Mutating a minibinder against acetyl-CoA carboxylase

The target is acetyl-CoA carboxylase from Lactobacillaceae, possibly a single domain of it.

Target sequence: MIDEQAETKLILTRLAPLFTAQWHCQYRIDVINNPYGAAINFFLDIRRTHHRERSIPLHTVATQDLEVLERIVWGIRQETALTLNFVNFGHVRWPHSQRWIH

Starting binder sequence: SEILTEDEKYQIIRLYIEGNFLRDKGKYYVLDGKIISGEKAERIVSKAAAKILKKIEKKNMTFEELIAFLENNEDIILEILLELLQ

In silico complex, binder last:
């Protein structure tokens, strides 16, 4: 059983010291569905002009249950204004909000 | 920052490789300019992460220390990945 609050807290705890609001950097949270590992991977992507993009691993959530993921993502969105980028989810909706995953 | 468990180290190393060495193209992955299947990518990442974990096994490391280690040793990581591609 996934402890959704603990997963959210871990992601945010790891994220906080990595994010600095600098005008030369673009920050994004990548949420990547890995069907081969049956898990969802969370990264902080940091892009600076003329530099290679850094993808700093935050956490792997050992589920692909969209209801669980929706609640984790909601918790993250309450604490950060960073853009979330969803990869490899296809064209599907969040089960509760019914908004498209994008 | 708290000291990582061995399982946490393994998972972070796996993610680091996935995020910085693999290009996910939806249907396949690209590693060092070579196209590989998702199954092969998963096996390579798992084996590489285990080899890297062995190098730091039982060392007390925080999350930030592990990230710094991985960033400072990307040449070693790539060498391991290329070996596994053969």
């Amino acid at each position: 059983m996934i402890d959704e609050q603990a997963e959210t807290k871990l992601i945010l705890t790891r994220l906080a010291p990595l994010f600095t609001a600098q005008w030369h950097c673009q920050y994004r949270i990548d949420v990547i569905n890995n069907p081969y590992g049956a898990a969802i991977n969370f990264f902080l992507d940091i892009r600076r002009t003329h530099h290679r993009e850094r993808s700093i691993p935050l956490h792997t959530v050992a589920t692909q249950d969209l209801e669980v993921l929706e609640r984790i993502v909601w918790g993250i969105r309450q604490e950060t204004a960073l853009t979330l980028n969803f990869v490899n989810f296809g064209h599907v909706r969040w089960p509760h909000s019914q908004r498209w995953i994008h | 920052s708290e000291i990582l468990t061995e399982d946490e180290k393994y998972q972070i190393i796996r993610l680091y490789i996935e995020g910085n060495f693999l290009r996910d193209k939806g249907k396949y992955y690209v590693l060092d300019g070579k196209i590989i299947s998702g199954e092969k990518a998963e096996r390579i990442v798992s084996k590489a992460a285990a080899k890297i974990l062995k190098k730091i096994e039982k060392k007390n490391m925080t999350f930030e220390e592990l990230i710094a280690f991985l960033e400072n040793n990307e040449d070693i990581i790539l060498e391991i990945l290329l070996e596994l591609l053969q």

All structures and changes in binding described here are computed predictions rather than measurements.

The first trial puts isoleucine in place of the binder's Leu15 and tyrosine in place of Gly38, and this variant falls far below the starting design in predicted binding. Leu15, in helix 1, rests against the target's Asn41, Phe43, Pro57 and His59, while Gly38, in helix 2, only grazes target Tyr36. The variant cannot be placed reliably on the target. Reshaping a well-fitted leucine may be responsible, but so may the added ring. The starting design remains the current lead.

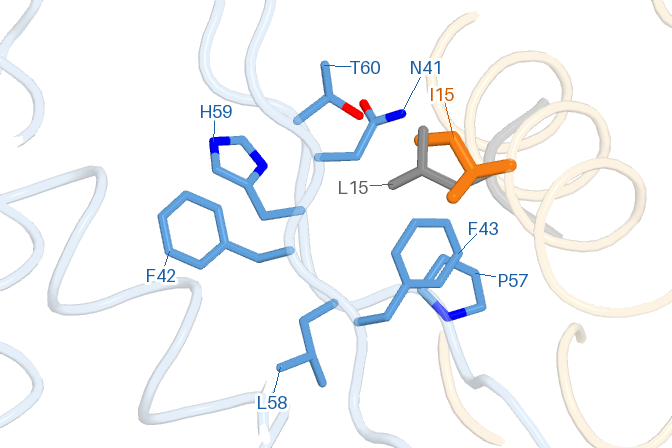
Isoleucine (orange) in place of binder Leu15 (gray), with target residues in blue, including Asn41, Phe43, Pro57 and His59. Only one of the repeated predictions is pictured each time, with dashes for its possible hydrogen bonds; the text follows the consensus of the predictions, so the two can differ.

Lysine in place of Ile12 greatly reduces predicted binding. This helix 1 isoleucine lightly touches the target's Arg14 and Pro57, and with lysine no dependable binding arrangement emerges. A positive charge is probably unwelcome beside the arginine.

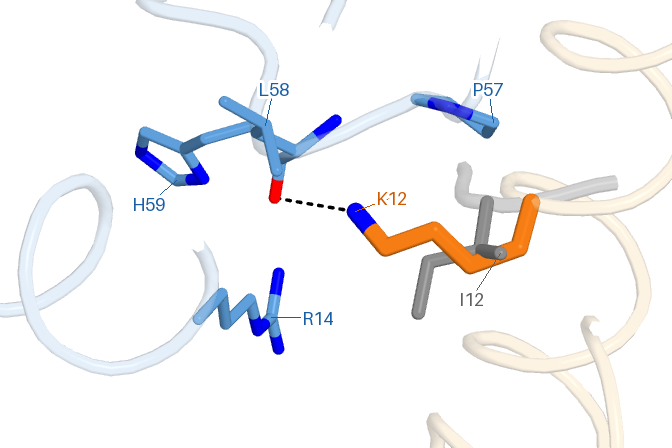
Lysine in place of binder Ile12, near target Arg14, Pro57, Leu58 and His59.

With glutamate in place of Ile12 and valine in place of Leu15, the binder's modelled hold is far weaker. Its position on the target is again uncertain. Glutamate brings charge near the nonpolar target Pro57, and valine may be too short to reach leucine's partners, but the trial cannot separate these effects.

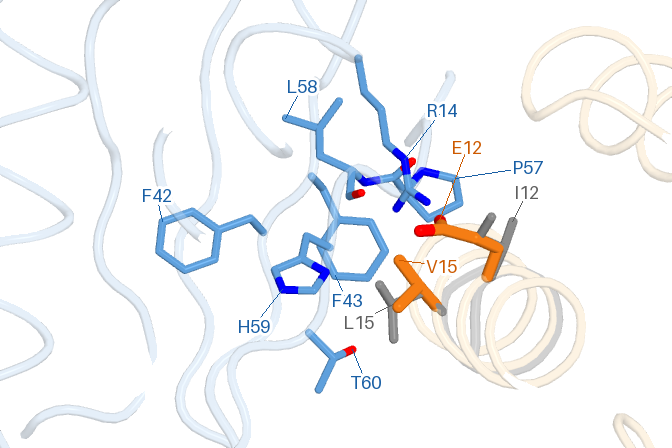
Valine in place of binder Leu15 and glutamate in place of Ile12, overlaid on the earlier pose near target Arg14, Phe43, Pro57 and His59.

Given tyrosine in place of Leu4 and aspartate in place of Tyr16, the binder is predicted to hold on much more loosely than the current lead. Leu4, in a loop, just reaches target Arg14, whereas Tyr16, in helix 1, lies against target Pro57. No reliable complex results. Aromatic rings pack well on proline, so losing Tyr16 is a plausible cause, though it is not tested alone.

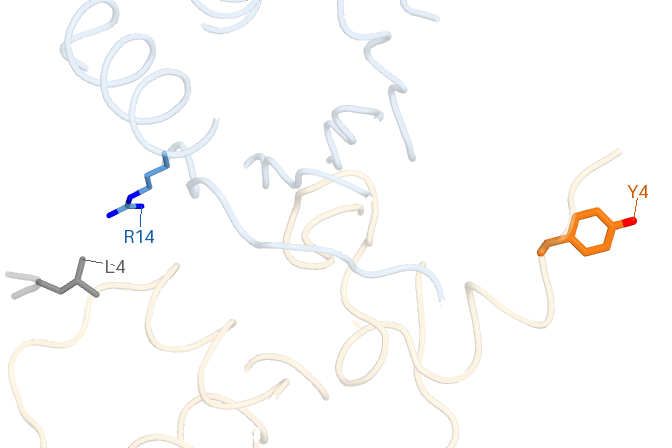
Tyrosine in place of binder Leu4, overlaid on the earlier pose beside target Arg14.

The binder carrying glycine in place of Glu8 and aspartate in place of Glu64 roughly matches the current lead in predicted binding. Helix 1 loses the salt bridge from Glu8 to target Arg14, and helix 3 loses a faint contact with target Pro17. However, binder Glu2 now pairs with that arginine and Ile12 settles against target Pro57, which may compensate. Neither mutation is kept.

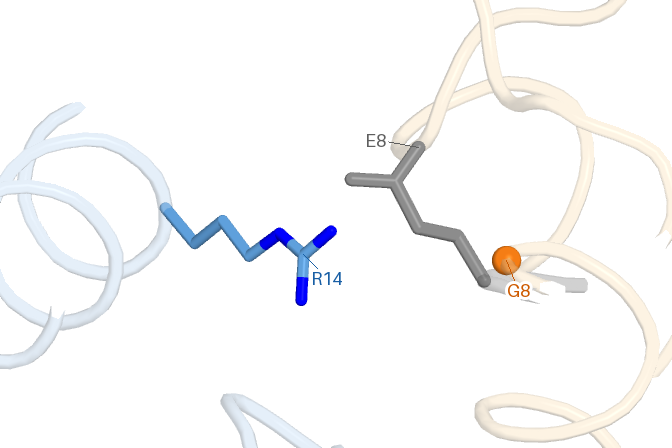
Glycine in place of binder Glu8, beside target Arg14.

Lysine in place of Gly19 does essentially nothing to computed binding. The glycine, in helix 1, makes a backbone hydrogen bond to target Ser55, while lysine lies against the target's Phe43 and Ser55. Binder Phe63 gains contact with target Leu58, but Leu15 loses target His59 and Glu18 loses its hydrogen bond to target Asn41. Gains and losses appear to cancel, and the glycine stays.

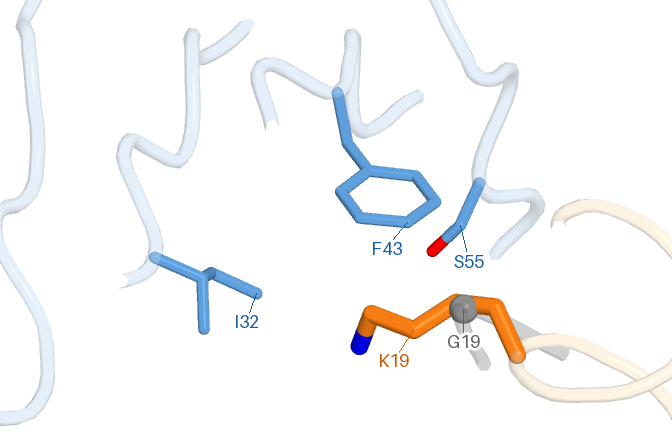
Lysine in place of binder Gly19, near target Ile32, Phe43 and Ser55.

With methionine in place of Tyr29, the predicted hold is about the same. This strand position gives up its packing against target Tyr36, while binder Lys25 picks up a contact with target Val87. Either the contact between the tyrosines matters little or the new one offsets it. The current lead stands.

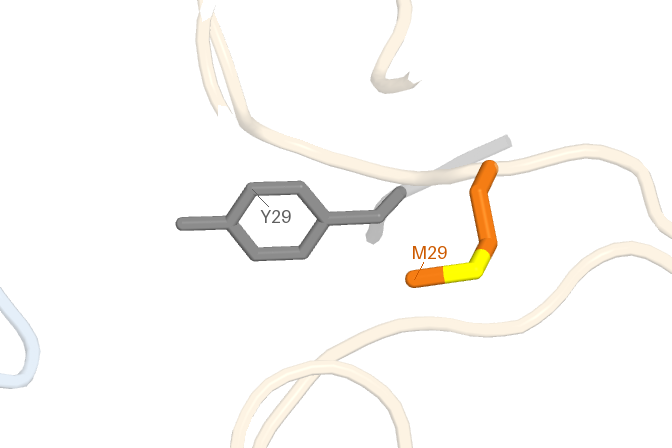
Methionine in place of binder Tyr29, with the old binder overlaid on the new pose and no target residue near enough to draw.

Given methionine in place of Gly38, the binder is expected to hold on about as tightly as the current lead. The longer side chain turns a glancing contact with target Tyr36 into real packing. Added contact alone evidently need not help, and the mutation is set aside.

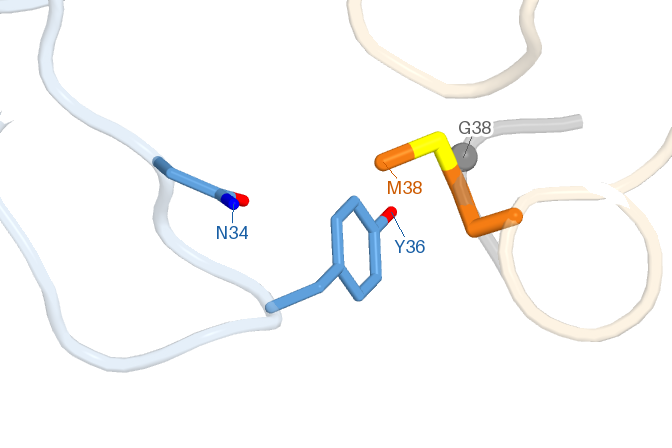
Methionine in place of binder Gly38, near target Asn34 and Tyr36.

The binder carrying methionine in place of Glu42 outperforms the current lead in predicted binding. Glu42, in helix 2, leans on target Tyr36, yet methionine only brushes the target's Asn34 and Tyr36, so the contacts do not explain the gain. Possibly an uncharged side chain is easier to accommodate beside the aromatic ring. This variant becomes the current lead.

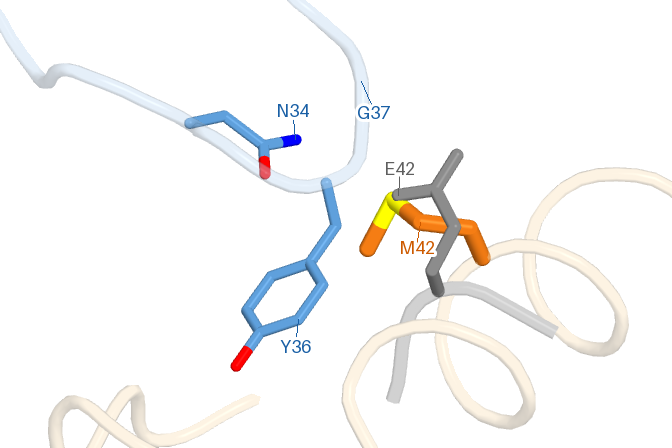
Methionine in place of binder Glu42, near target Asn34, Tyr36 and Gly37.

Phenylalanine in place of Tyr29, together with lysine in place of Glu39, has almost no effect on predicted binding. Phenylalanine preserves the contact with target Tyr36, suggesting that the hydroxyl is dispensable. Glu39, in helix 2, rests on the same target residue in the current lead, whereas lysine hardly meets it. Neither is carried forward.

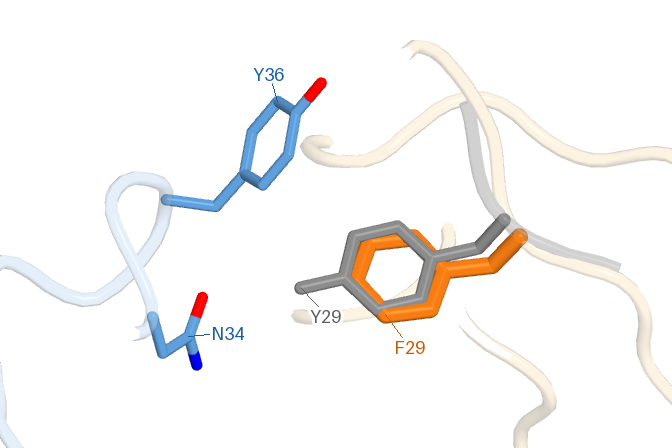
Phenylalanine in place of binder Tyr29, near target Asn34 and Tyr36.

With aspartate in place of Glu18 and arginine in place of Lys27, the modelled hold is essentially unchanged. Glu18, in helix 1, hydrogen-bonds to the target's Asn34 and Asn41, which the shorter aspartate scarcely reaches. Loop position 27 loses its slight contact with target Tyr36, and binder Glu39 no longer packs there. These interactions seem to contribute little, and the current lead is retained.

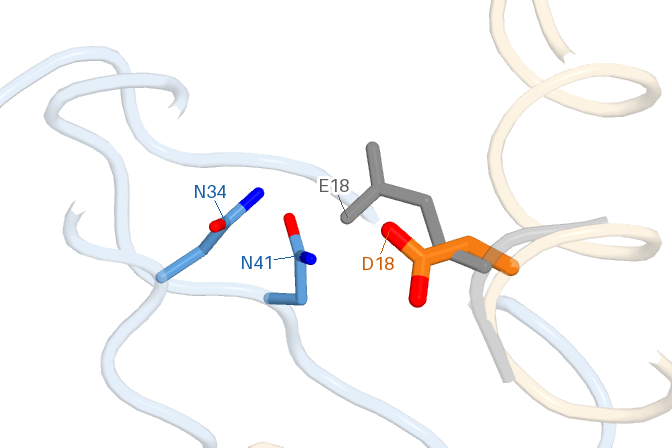
Aspartate in place of binder Glu18, near target Asn34 and Asn41.

Given glutamate in place of Lys27, the binder is predicted to grip about as firmly as the current lead. Both side chains merely skim target Tyr36, which may be why reversing the charge matters so little. The lysine stays.

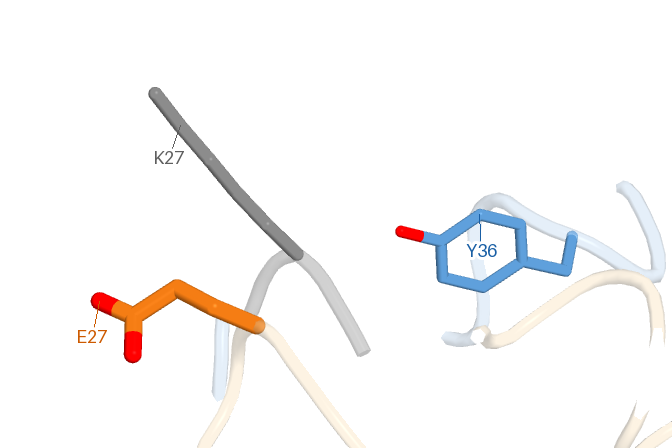
Glutamate in place of binder Lys27, beside target Tyr36.

The binder carrying methionine in place of Ile12 is on a par with the current lead in computed binding. Methionine sits more fully against the target's Arg14 and Pro57 than isoleucine does. A flexible nonpolar chain is thus tolerated here, but it brings no clear gain and is not adopted.

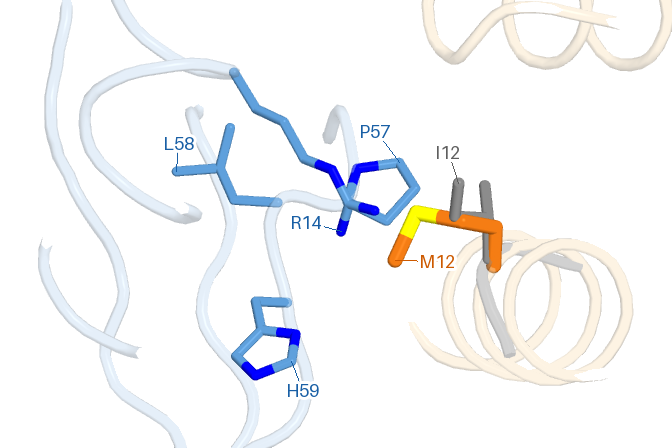
Methionine in place of binder Ile12, near target Arg14, Pro57, Leu58 and His59.

Glutamine in place of Ile12 reduces predicted binding. It rests on target Pro57 and even adds a hydrogen bond to the backbone of target Leu58. Since the similarly sized methionine is tolerated, polarity is the likely problem: one hydrogen bond may not repay the cost of stripping water from an amide. The mutation is dropped.

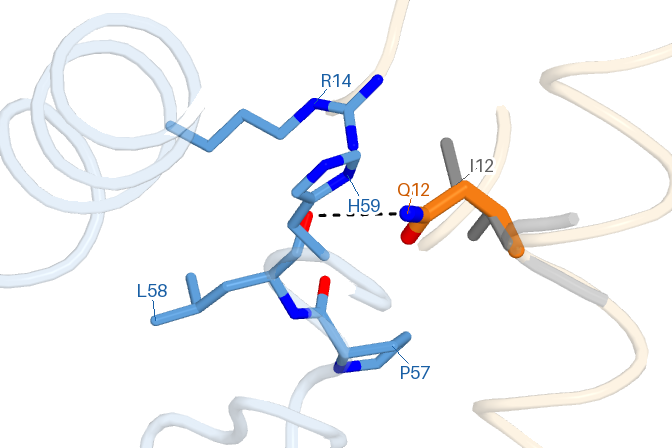
Glutamine in place of binder Ile12, near target Arg14, Pro57, Leu58 and His59.

With leucine in place of Ile12 and phenylalanine in place of Glu18, the predicted hold is stronger. Leucine nestles against the target's Arg14 and Pro57, which isoleucine only grazes. Phenylalanine gives up the hydrogen bonds to target Asn34 and Asn41 and finds no consistent partner. The contacts point toward leucine's fit, but methionine makes similar contacts without a gain, and neither mutation is tested alone. Both pass into the current lead.

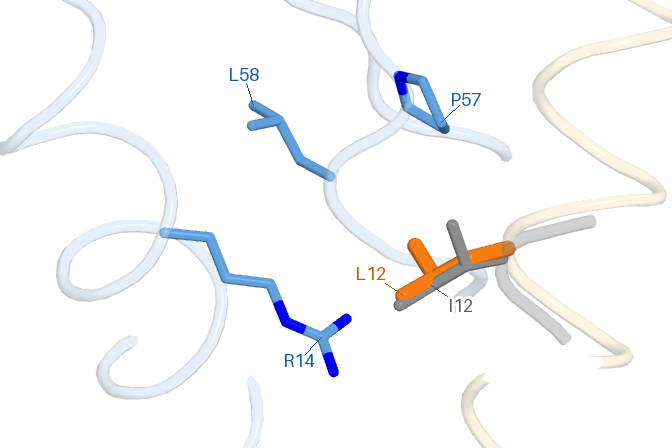
Leucine in place of binder Ile12, near target Arg14, Pro57 and Leu58.

Given glutamine in place of Glu8 and alanine in place of Leu12, the binder is predicted to hold on far more loosely than the current lead. The salt bridge to target Arg14 disappears, alanine keeps only a faint contact with target Pro57, and binder Phe63 loses target Leu18. Removing Glu8 is tolerated in an earlier trial, which casts suspicion on the small alanine, although the two mutations may act together. Both are discarded.

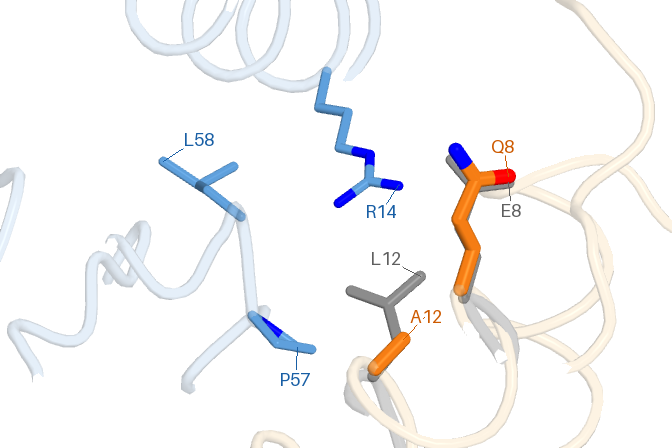
Alanine in place of binder Leu12 and glutamine in place of Glu8, near target Arg14, Pro57 and Leu58.

The best design overall carries leucine in place of Ile12, phenylalanine in place of Glu18 and methionine in place of Glu42. Its predicted binding is far better than that of the starting design, and its interface is modelled with confidence.

Final binder sequence: SEILTEDEKYQLIRLYIFGNFLRDKGKYYVLDGKIISGEKAMRIVSKAAAKILKKIEKKNMTFEELIAFLENNEDIILEILLELLQ

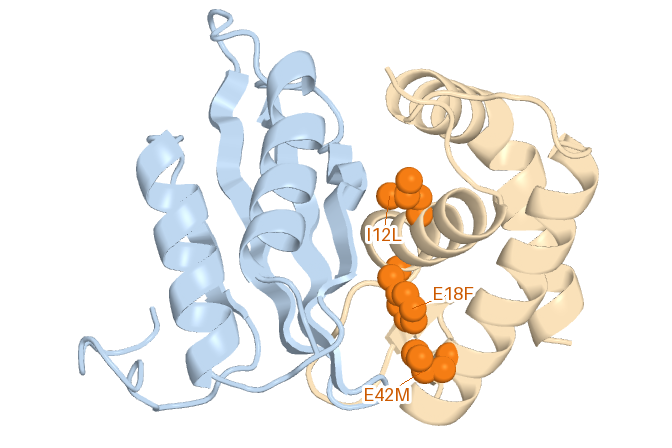
The whole final complex, with the target pale blue, the binder pale orange and the side chains that differ from the start as orange spheres.

The predictions favor a binder that surrounds target Pro57 with nonpolar and aromatic side chains. Leu12, Leu15 and Tyr16 supply them from helix 1, and Phe63 and Ile67 from helix 3, together also covering the target's Arg14, Leu18, Asn41, Phe43, Ile56 and His59. Around this core, binder Glu8, Glu71 and Glu74 pair with target Arg14, Arg54 and Arg52, respectively, and binder Asn20 hydrogen-bonds to the backbone of target Ser55. Of these polar positions, only Glu8 is tested.

Beside target Tyr36, the predictions prefer methionine to glutamate at binder position 42, and in the final complex it packs against that tyrosine. Binder positions 27, 29, 38 and 39 tolerate the mutations tried, and position 18 does not need its hydrogen bonds. Position 12 is more demanding and does best with a sizeable nonpolar side chain. Lysine and glutamine are to be avoided there. On the less certain evidence of paired mutations, so are glutamate or alanine at position 12, the beta-branched isoleucine or valine at position 15, and aspartate at position 16.